The target is a bacterial DUF2267 domain-containing protein.

Target sequence: MSTLKDILSASETRKQVIADCERIIEEEVASKGLMGIPVKAAYAVVKAVKPGFIPEVIDALLDDFAERLDPMFQAALARNEPVSAYMNARAGEAAEALLGITDQRAQKAKNQVVKAAYEKLRPMAKKHTEAAIPRVSRMIAKYASAAGIPTR

Starting minibinder sequence: NEEEEEEEEEEEIRRLTRTSGKGSQKAIAQKVSKYAFRNYDEVDEDDRLFYYFFFLFLLIGFSSQ

Modelled complex:
Amino acid sequence: MSTLKDILSASETRKQVIADCERIIEEEVASKGLMGIPVKAAYAVVKAVKPGFIPEVIDALLDDFAERLDPMFQAALARNEPVSAYMNARAGEAAEALLGITDQRAQKAKNQVVKAAYEKLRPMAKKHTEAAIPRVSRMIAKYASAAGIPTR
Amino acid sequence: NEEEEEEEEEEEIRRLTRTSGKGSQKAIAQKVSKYAFRNYDEVDEDDRLFYYFFFLFLLIGFSSQ
Repeated sequence: MSTLKDILSASETRKQVIADCERIIEEEVASKGLMGIPVKAAYAVVKAVKPGFIPEVIDALLDDFAERLDPMFQAALARNEPVSAYMNARAGEAAEALLGITDQRAQKAKNQVVKAAYEKLRPMAKKHTEAAIPRVSRMIAKYASAAGIPTR
Repeated sequence: NEEEEEEEEEEEIRRLTRTSGKGSQKAIAQKVSKYAFRNYDEVDEDDRLFYYFFFLFLLIGFSSQ
């Protein structure tokens, strides 16, 4: 029984997954100029980003994210439901699982100002993550299919 | 000068997080992003990883609005 981590982190697949994730993020960031994102907030993001930053962040997060989503992935397979449809119907559950990683990091963080802001912004972060689940689940279904796992 | 600006940013964020958050979430996100990455190279490793996780979720979310 292949786990989602095994599928996404296989040595010949992992680089492709990271590239796909980066492409999705870059396309979404590029589209924000059309949505009127405040220039100063976008500027702060750009100044923090260095060449290779986004792939590096994805590389650091991928295994943990895959582990957090694996129970839902396995449940979809056990029920013979298409993975993307199953996850999209449960986007709130999926988003909460992913935010659990950030919750753990917030407990370790020393900066109380940023921790307080995170607590205030967490509801917004969850809504935003829920909205991203269709793209995430489509990517998962793509790689599961490529690995020979039927998504009927 | 920079120390004074940083303290003012901290106080503003604390004030926004204490008050009711009906329109303030966007303001908090903008101000905390500026504050959090102000001295990126000097940020503790655990705090930096936390910022990356948190910031990634904010970036993803902007596409859904």

Nothing here has been measured: all structures and effects on binding are a model's predictions.

## Trial 1: Ala29 and Phe50

The binder's Ala29 touches target Leu121, and its Phe50 nestles among target residues including Thr102, Val114 and Tyr118. Which way does affinity move with serine in place of Ala29 and tyrosine in place of Phe50?

Sharply downward, the model predicts, so the starting design remains the incumbent, our best so far. No reliable bound arrangement emerges. Each mutation adds a hydroxyl that may be costly to bury.

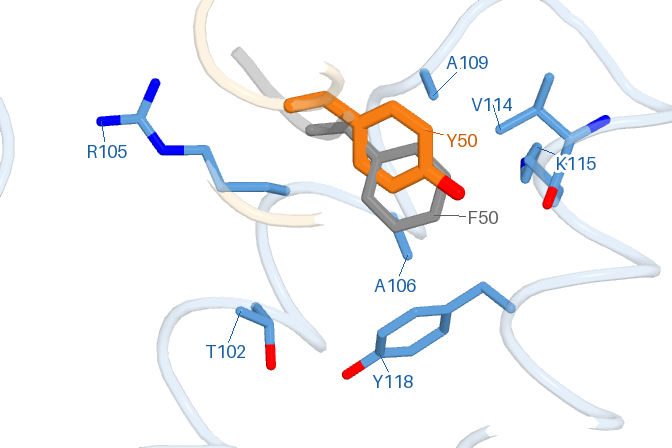
Tyrosine (orange) in place of Phe50 (gray), with target residues including Thr102, Val114 and Tyr118 in blue. These views use one predicted model apiece and draw its polar contacts as dashes; only those that persist from model to model count as bonds in the text.

## Trial 2: Ala36 and Phe37

Neither of these second-helix binder residues touches the target consistently. Should isoleucine in place of Ala36, with alanine in place of Phe37, be avoided?

No, predicted binding rises greatly, and this becomes the incumbent. Ile36 only grazes target Phe53, and Ala37 target Val46. Elsewhere, binder Glu10 gains a hydrogen bond to target Asn111. Moving bulk along the helix may let the binder settle better, but such light contacts hardly explain the gain.

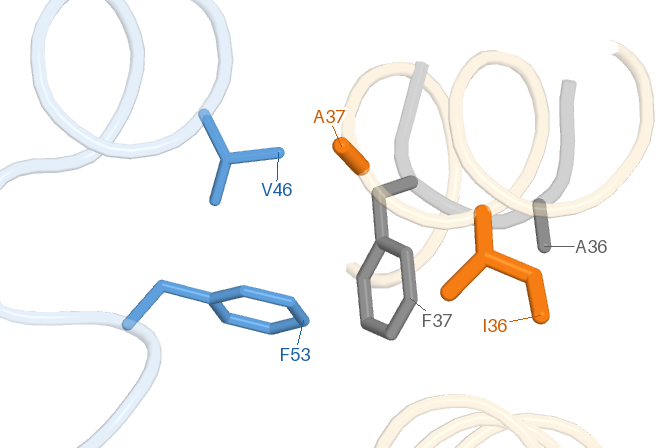
Isoleucine in place of Ala36 and alanine in place of Phe37 near target Val46 and Phe53, with the old binder overlaid on the new pose.

## Trial 3: Ile28, Glu42 and Tyr52

Binder Ile28 meets target Ala117, Lys120 and Leu121, while loop residue Glu42 has no steady partner. Binder Tyr52 lies against target Phe53, Val57 and Ala60 and hydrogen-bonds to Glu56. What happens to complex formation with leucine in place of Ile28, asparagine in place of Glu42 and arginine in place of Tyr52?

It is predicted to be favored, and all three mutations carry forward. Leu28 keeps the same neighbors, Asn42 stays unengaged, and Arg52 rests against target Ala60 and Leu61. A less negative binder might suit nearby acidic target residues, though no mutation can be credited alone.

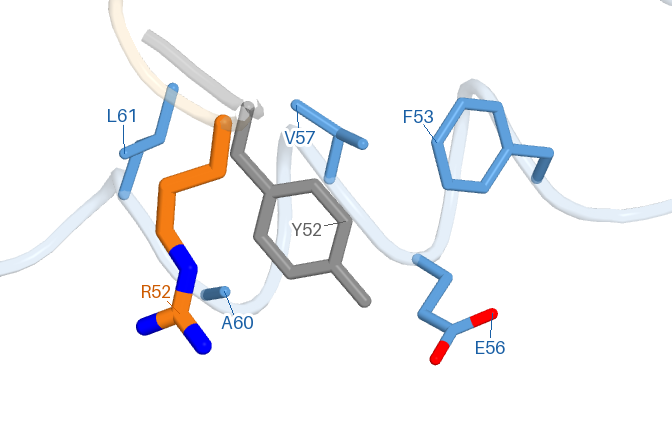
Arginine in place of Tyr52, with target Phe53, Glu56, Val57, Ala60 and Leu61.

## Trial 4: Thr17, Gln25 and Ser63

Binder Thr17 touches target Ala116 and Lys120, Gln25 meets target Leu121, and Ser63 contacts target Glu28 and Val29. Is a variant with serine in place of Thr17, leucine in place of Gln25 and tyrosine in place of Ser63 an improvement or a regression?

Neither: predicted binding is on par, and the incumbent stays. Leu25 adds target Lys120 and Met124, and Tyr63 reaches target Ala42 and Tyr43. Losing Thr17's packing and Ser63's hydrogen bond may offset these gains.

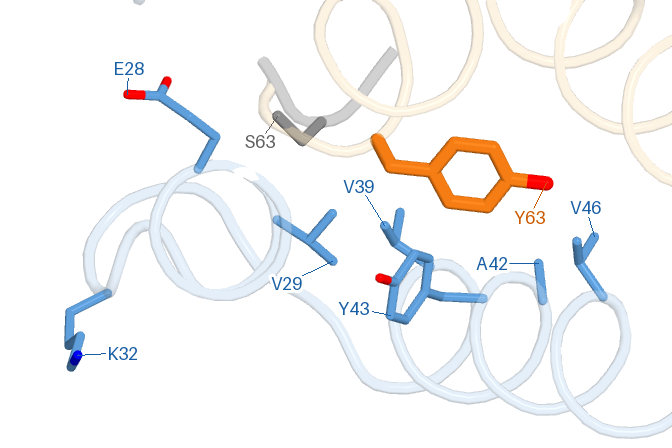
Tyrosine in place of Ser63, near target Glu28, Val29, Ala42 and Tyr43.

## Trial 5: Asp47 and Phe50

Binder Asp47 hydrogen-bonds to the backbone of target loop residues Lys110 and Asn111, and binder Phe50 fills the adjoining pocket. Would isoleucine in place of Asp47 and leucine in place of Phe50 be expected to raise or lower binding?

Lower it, by a wide margin, so the incumbent stays. The model cannot place this variant with confidence. Isoleucine's side chain cannot hydrogen-bond, and leucine probably underfills the pocket; either could be responsible.

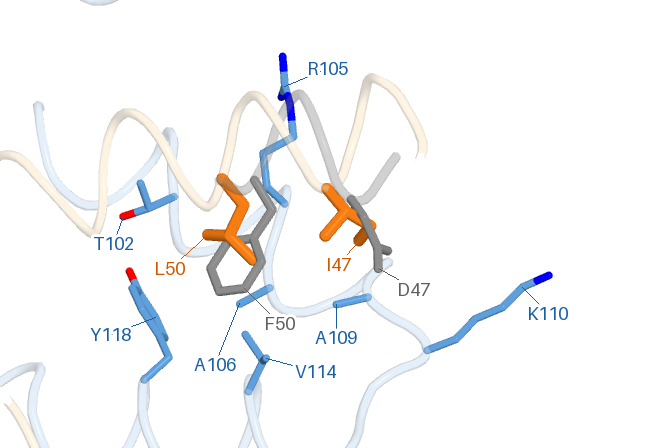
Isoleucine in place of Asp47 and leucine in place of Phe50, near target Ala109, Lys110, Val114 and Tyr118.

## Trial 6: Leu28, Tyr40 and Arg52

Binder Leu28 sits against target Ala117, Lys120 and Leu121, Tyr40 against target Phe53, and Arg52 against target Ala60 and Leu61. Would one anticipate weaker binding with valine in place of Leu28, leucine in place of Tyr40 and phenylalanine in place of Arg52?

Yes, much weaker binding is predicted, and none is kept. Val28 retains its partners, Leu40 adds target Val46, and Phe52 moves to target Phe53, Ile54 and Val57. Binder Asp47 loses its packing against the target loop, suggesting an unfavorable shift of the whole binder.

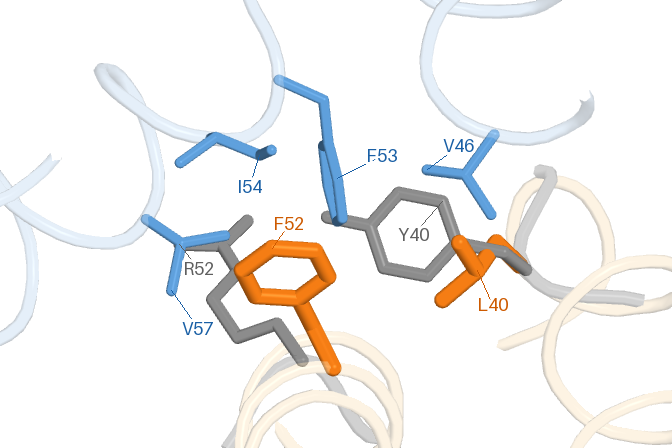
Phenylalanine in place of Arg52 and leucine in place of Tyr40 near target Val46, Phe53, Ile54 and Val57, with the old binder overlaid on the new pose.

## Trial 7: Gly61 and Ser63

Near the end of the binder's third helix, Gly61 makes a backbone hydrogen bond to target His128, and Ser63 bonds to the backbone of target Glu28. Where does affinity go with isoleucine in place of Gly61 and leucine in place of Ser63?

Upward, by prediction, giving a new incumbent. Ile61 covers target Leu121, Met124 and Ala125. Leu63 touches target Val29 and makes a backbone hydrogen bond to Lys32. Both probably bury more nonpolar surface, and both favor a helix more than their predecessors do.

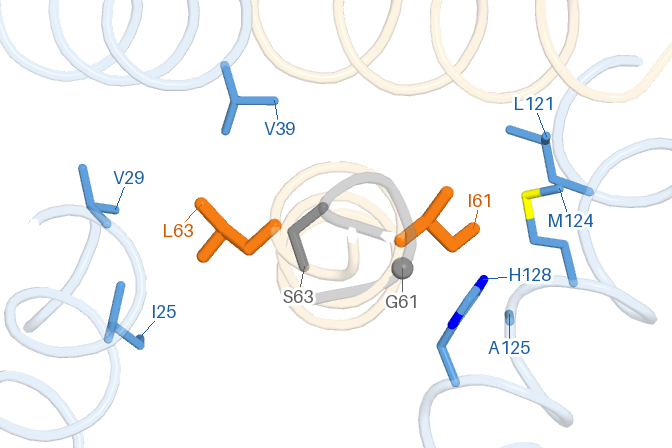
Isoleucine in place of Gly61 and leucine in place of Ser63, near target Val29, Leu121, Met124 and Ala125.

## Trial 8: Gln30 and Ser33

Binder Gln30 touches target Ala42, and Ser33 just brushes target Val46. Should we avoid arginine in place of Gln30 together with leucine in place of Ser33?

Not necessarily: the pair is predicted to be neutral, though the incumbent stays. Leu33 settles against target Ala42 and Val46, while Arg30 finds no lasting partner. The variant seems to trade one contact for another.

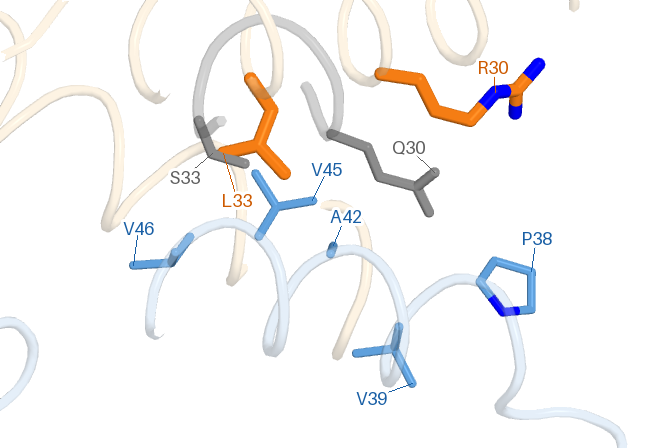
Arginine in place of Gln30 and leucine in place of Ser33, near target Pro38, Ala42 and Val46.

## Trial 9: Gln25, Tyr40 and Leu56

Binder Gln25 lies against target Lys120, Leu121 and Met124, Tyr40 against target Phe53, and Leu56 against target Leu61 and Phe65. How does complex formation respond to aspartate in place of Gln25, phenylalanine in place of Tyr40 and methionine in place of Leu56?

It is predicted to be about the same, so nothing carries forward. Asp25 forms a salt bridge with target Lys120, Phe40 adds target Lys50, and Met56 extends to target Val57 and Ile58. The bridge may only repay the cost of stripping water from its charges.

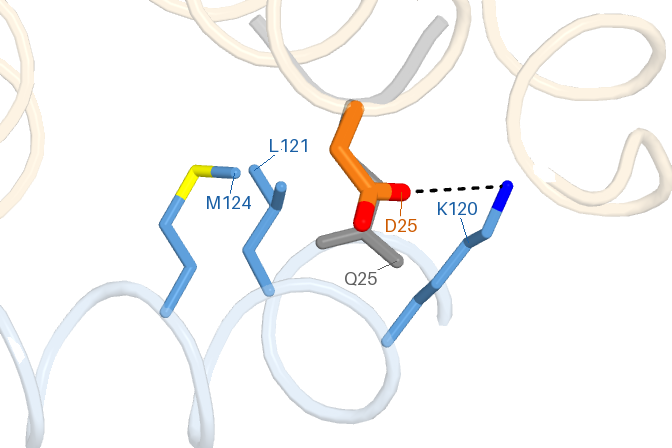
Aspartate in place of Gln25, with target Lys120, Leu121 and Met124.

## Trial 10: Tyr40 and Leu56

Again, binder Tyr40 starts against target Phe53, and Leu56 against target Leu61 and Phe65. With Gln25 left alone, is phenylalanine in place of Tyr40 plus methionine in place of Leu56 a step forward or back?

Neither: modelled binding is level, and the incumbent stays. Phe40 again adds target Lys50, and Met56 target Val57. These conservative mutations seem to do the originals' job, and the comparison with trial 9 suggests that Asp25 makes little difference.

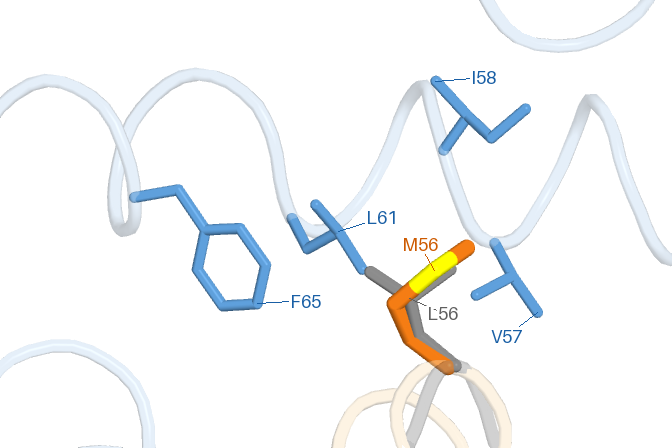
Methionine in place of Leu56, with target Val57, Ile58, Leu61 and Phe65.

## Trial 11: Arg38 and Ile61

Binder Arg38 skims target Val49, while Ile61 covers target Leu121, Met124 and Ala125. Would leucine in place of Arg38 and tryptophan in place of Ile61 be expected to raise or lower binding?

Lower it, most likely, so both are dropped. Leu38 sits more firmly on target Val49, while Trp61 gains target His128 but loses Ala125. The big ring may fit poorly there, although losing Arg38's charge could also matter.

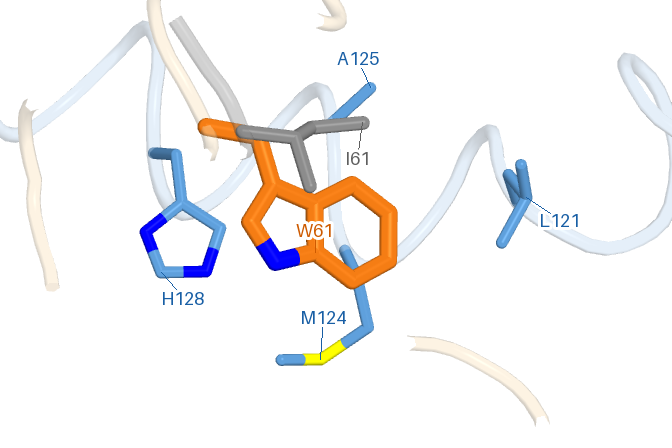
Tryptophan in place of Ile61, with target Leu121, Met124, Ala125 and His128.

## Trial 12: Arg14, Thr17 and Ile60

In the binder's first helix, Arg14 touches target Val113 and Thr17 touches target Ala116; in its third, Ile60 meets target His128. Would one anticipate poorer binding with phenylalanine in place of Arg14, glutamate in place of Thr17 and asparagine in place of Ile60?

Yes, predicted binding weakens, and the incumbent holds. Phe14 scarcely reaches target Val113. Glu17 and Asn60 hydrogen-bond to the target backbone at Ala117 and His128, respectively, but binder Phe54 and Phe57 lose some packing. The polar gains may not cover the nonpolar losses.

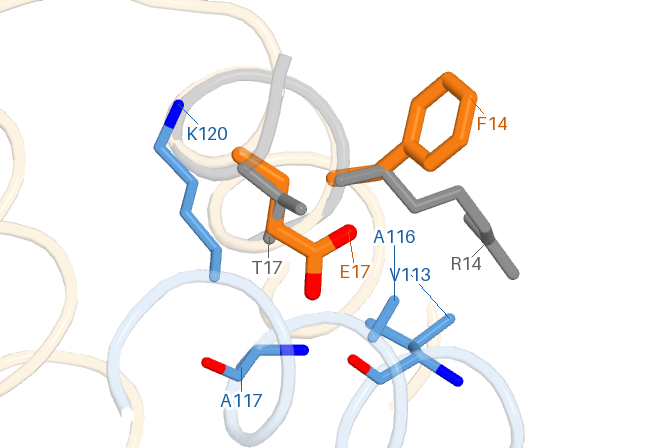
Phenylalanine in place of Arg14 and glutamate in place of Thr17, with target Val113, Ala116, Ala117 and Lys120.

## Trial 13: Tyr35, Asp46 and Phe50

Binder Tyr35 hydrogen-bonds to target Asn111, Asp46 forms a salt bridge with target Lys110, and Phe50 occupies its pocket. Which way does affinity move with leucine in place of Tyr35, glutamine in place of Asp46 and arginine in place of Phe50?

Steeply downward in the prediction, and none is kept. No convincing complex appears. Burying a positive charge near target Arg105 and Lys115 is probably costly, and the other mutations remove groups that hold the target loop.

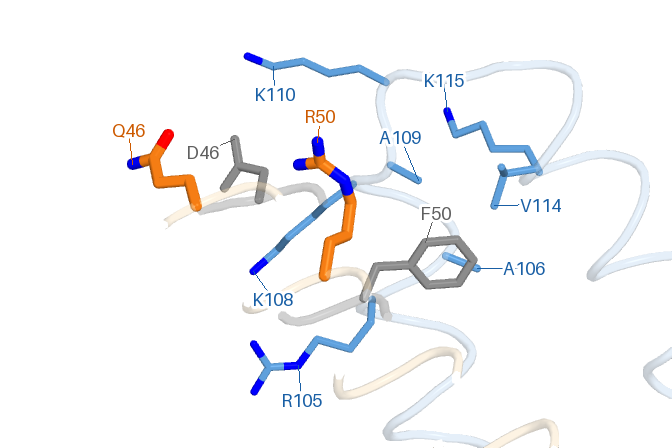
Arginine in place of Phe50 and glutamine in place of Asp46, near target Arg105, Lys108, Lys110 and Lys115.

## Trial 14: Arg18 and Gln25

Binder Arg18 grazes target Lys120, and Gln25 rests on target Lys120, Leu121 and Met124. Should aspartate in place of Arg18, with tyrosine in place of Gln25, be avoided?

Not necessarily: the computed effect is neutral, and the incumbent stays. Asp18 makes no stable contact, while Tyr25 keeps glutamine's partners. With leucine and aspartate also appearing in neutral variants, position 25 looks tolerant.

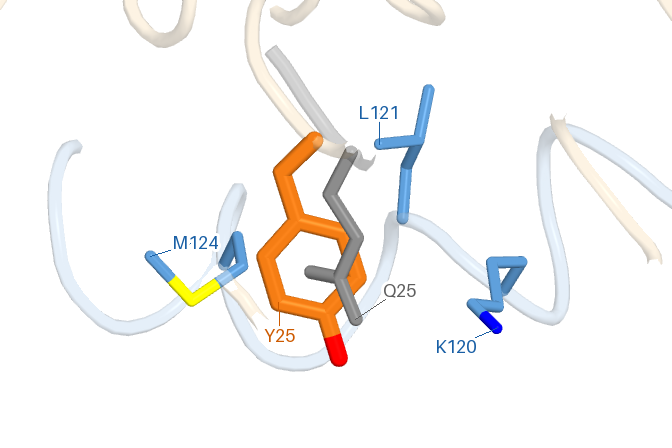
Tyrosine in place of Gln25, with target Lys120, Leu121 and Met124.

## Trial 15: Asp47, Arg52 and Phe55

Binder Asp47 grips the target backbone at Lys110 and Asn111, Arg52 touches target Ala60, and Phe55 spans target Val46, Phe53, Ile54 and Val57. How does complex formation fare with glutamine in place of Asp47, phenylalanine in place of Arg52 and valine in place of Phe55?

It is predicted to be strongly disfavored, so the incumbent holds. Gln47 loses the bond to target Asn111, Phe52 shifts to target Phe53, Glu56 and Val57, and Val55 falls short of target Ile54 and Val57. Any of the three could contribute.

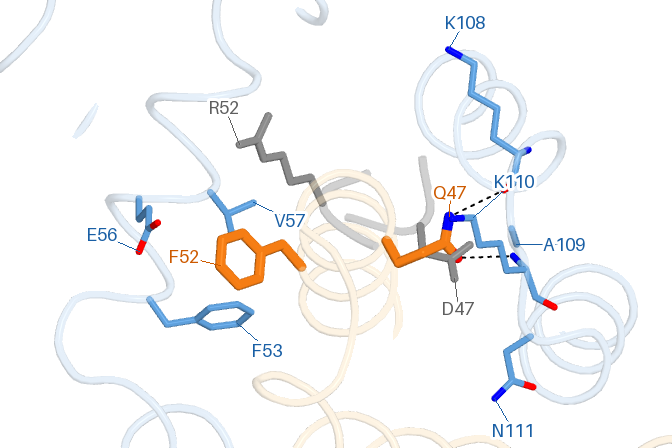
Glutamine in place of Asp47 and phenylalanine in place of Arg52, near target Phe53, Val57, Lys110 and Asn111.

## Trial 16: Phe55 and Leu58

Binder Phe55 covers that same nonpolar patch, while Leu58 lightly touches target Leu121. Is methionine in place of Phe55, with phenylalanine in place of Leu58, an improvement or a regression?

A large regression in predicted binding, and neither is kept. Phe58 leans on target Leu121, but Met55, like valine before it, misses target Ile54 and Val57. The repeated loss suggests that the ring matters at position 55, though it is never changed alone.

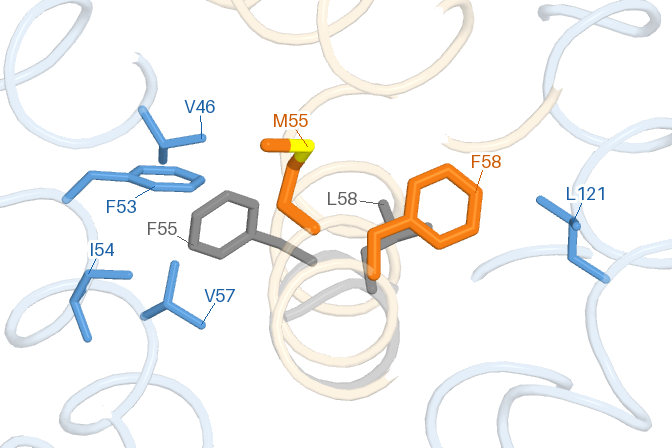
Methionine in place of Phe55 and phenylalanine in place of Leu58, with target Val46, Phe53, Ile54, Val57 and Leu121.

## Trial 17: Gln30 and Phe62

Binder Gln30 touches target Ala42, and Phe62 lies against target Tyr43. Would arginine in place of Gln30 and leucine in place of Phe62 be expected to raise or lower binding?

Raise it, most likely, making this the incumbent. Arg30 lies along target Pro38 and Ala42, and Leu62 finds target Val39. Since Arg30 brings no gain alongside Leu33 in trial 8, the benefit may come from Leu62 or from the pair fitting this patch together.

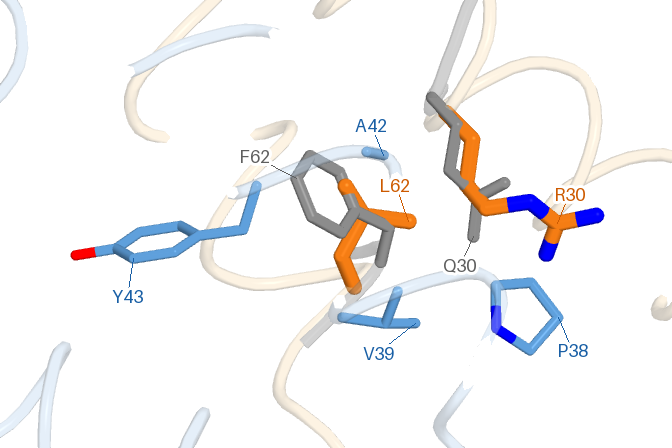
Arginine in place of Gln30 and leucine in place of Phe62, with target Pro38, Val39, Ala42 and Tyr43.

## Trial 18: Lys34 and Leu49

Binder Lys34 rests on target Ala42 and Val45, and Leu49 on target Arg105. Would one anticipate weaker binding with isoleucine in place of Lys34 and glutamate in place of Leu49?

No, comparable binding is predicted, and the incumbent stays. Ile34 keeps the same partners, and Glu49 adds a salt bridge to target Arg105. As in trial 9, competition from water may leave the new charge pair worth little.

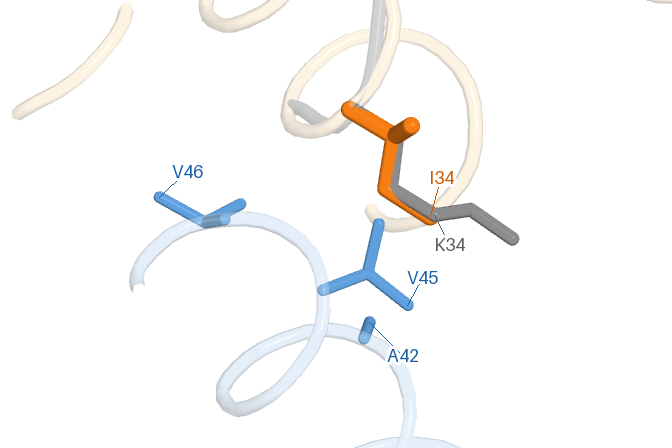
Isoleucine in place of Lys34, with target Ala42, Val45 and Val46.

## What this target wants

The best design comes from trial 17 and is predicted to bind far better than the start. Its new residues are Leu28, Arg30, Ile36, Ala37, Asn42, Arg52, Ile61, Leu62 and Leu63.

Final sequence: NEEEEEEEEEEEIRRLTRTSGKGSQKALARKVSKYIARNYDNVDEDDRLFYRFFFLFLLIILLSQ

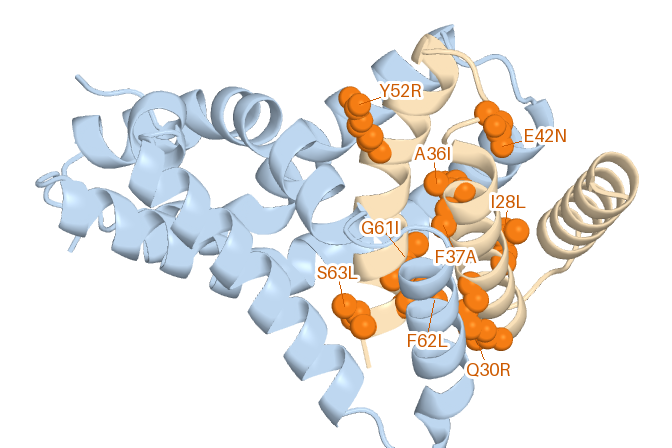
The final complex, with the target pale blue, the binder pale orange and side chains that differ from the start as orange spheres.

The predictions favor an interface carried by the aromatic rings of the binder's third helix. Phe50 fills the pocket around target Thr102, Val114 and Tyr118, and Phe55 covers target Val46, Phe53, Ile54 and Val57. The binder's own Phe53, Phe54 and Phe57 also make broad contacts, though no trial tests them. At the target's Lys110 and Asn111 loop, the predictions favor polar partners, notably the short Asp47, with Tyr35 and Asp46 alongside.

Around this core, they favor medium-sized aliphatic side chains at binder positions 61 to 63, isoleucine at 36 beside a small residue at 37, and arginine over phenylalanine at 52. Position 25 accepts varied chemistry, and added salt bridges at 25 or 49 bring no evident gain.

Because the mutations come in groups, each warning is an inference. The predictions argue against replacing the binder's Phe50, Phe55 or Asp47, and more tentatively against tryptophan at 61 or a polar residue at 60.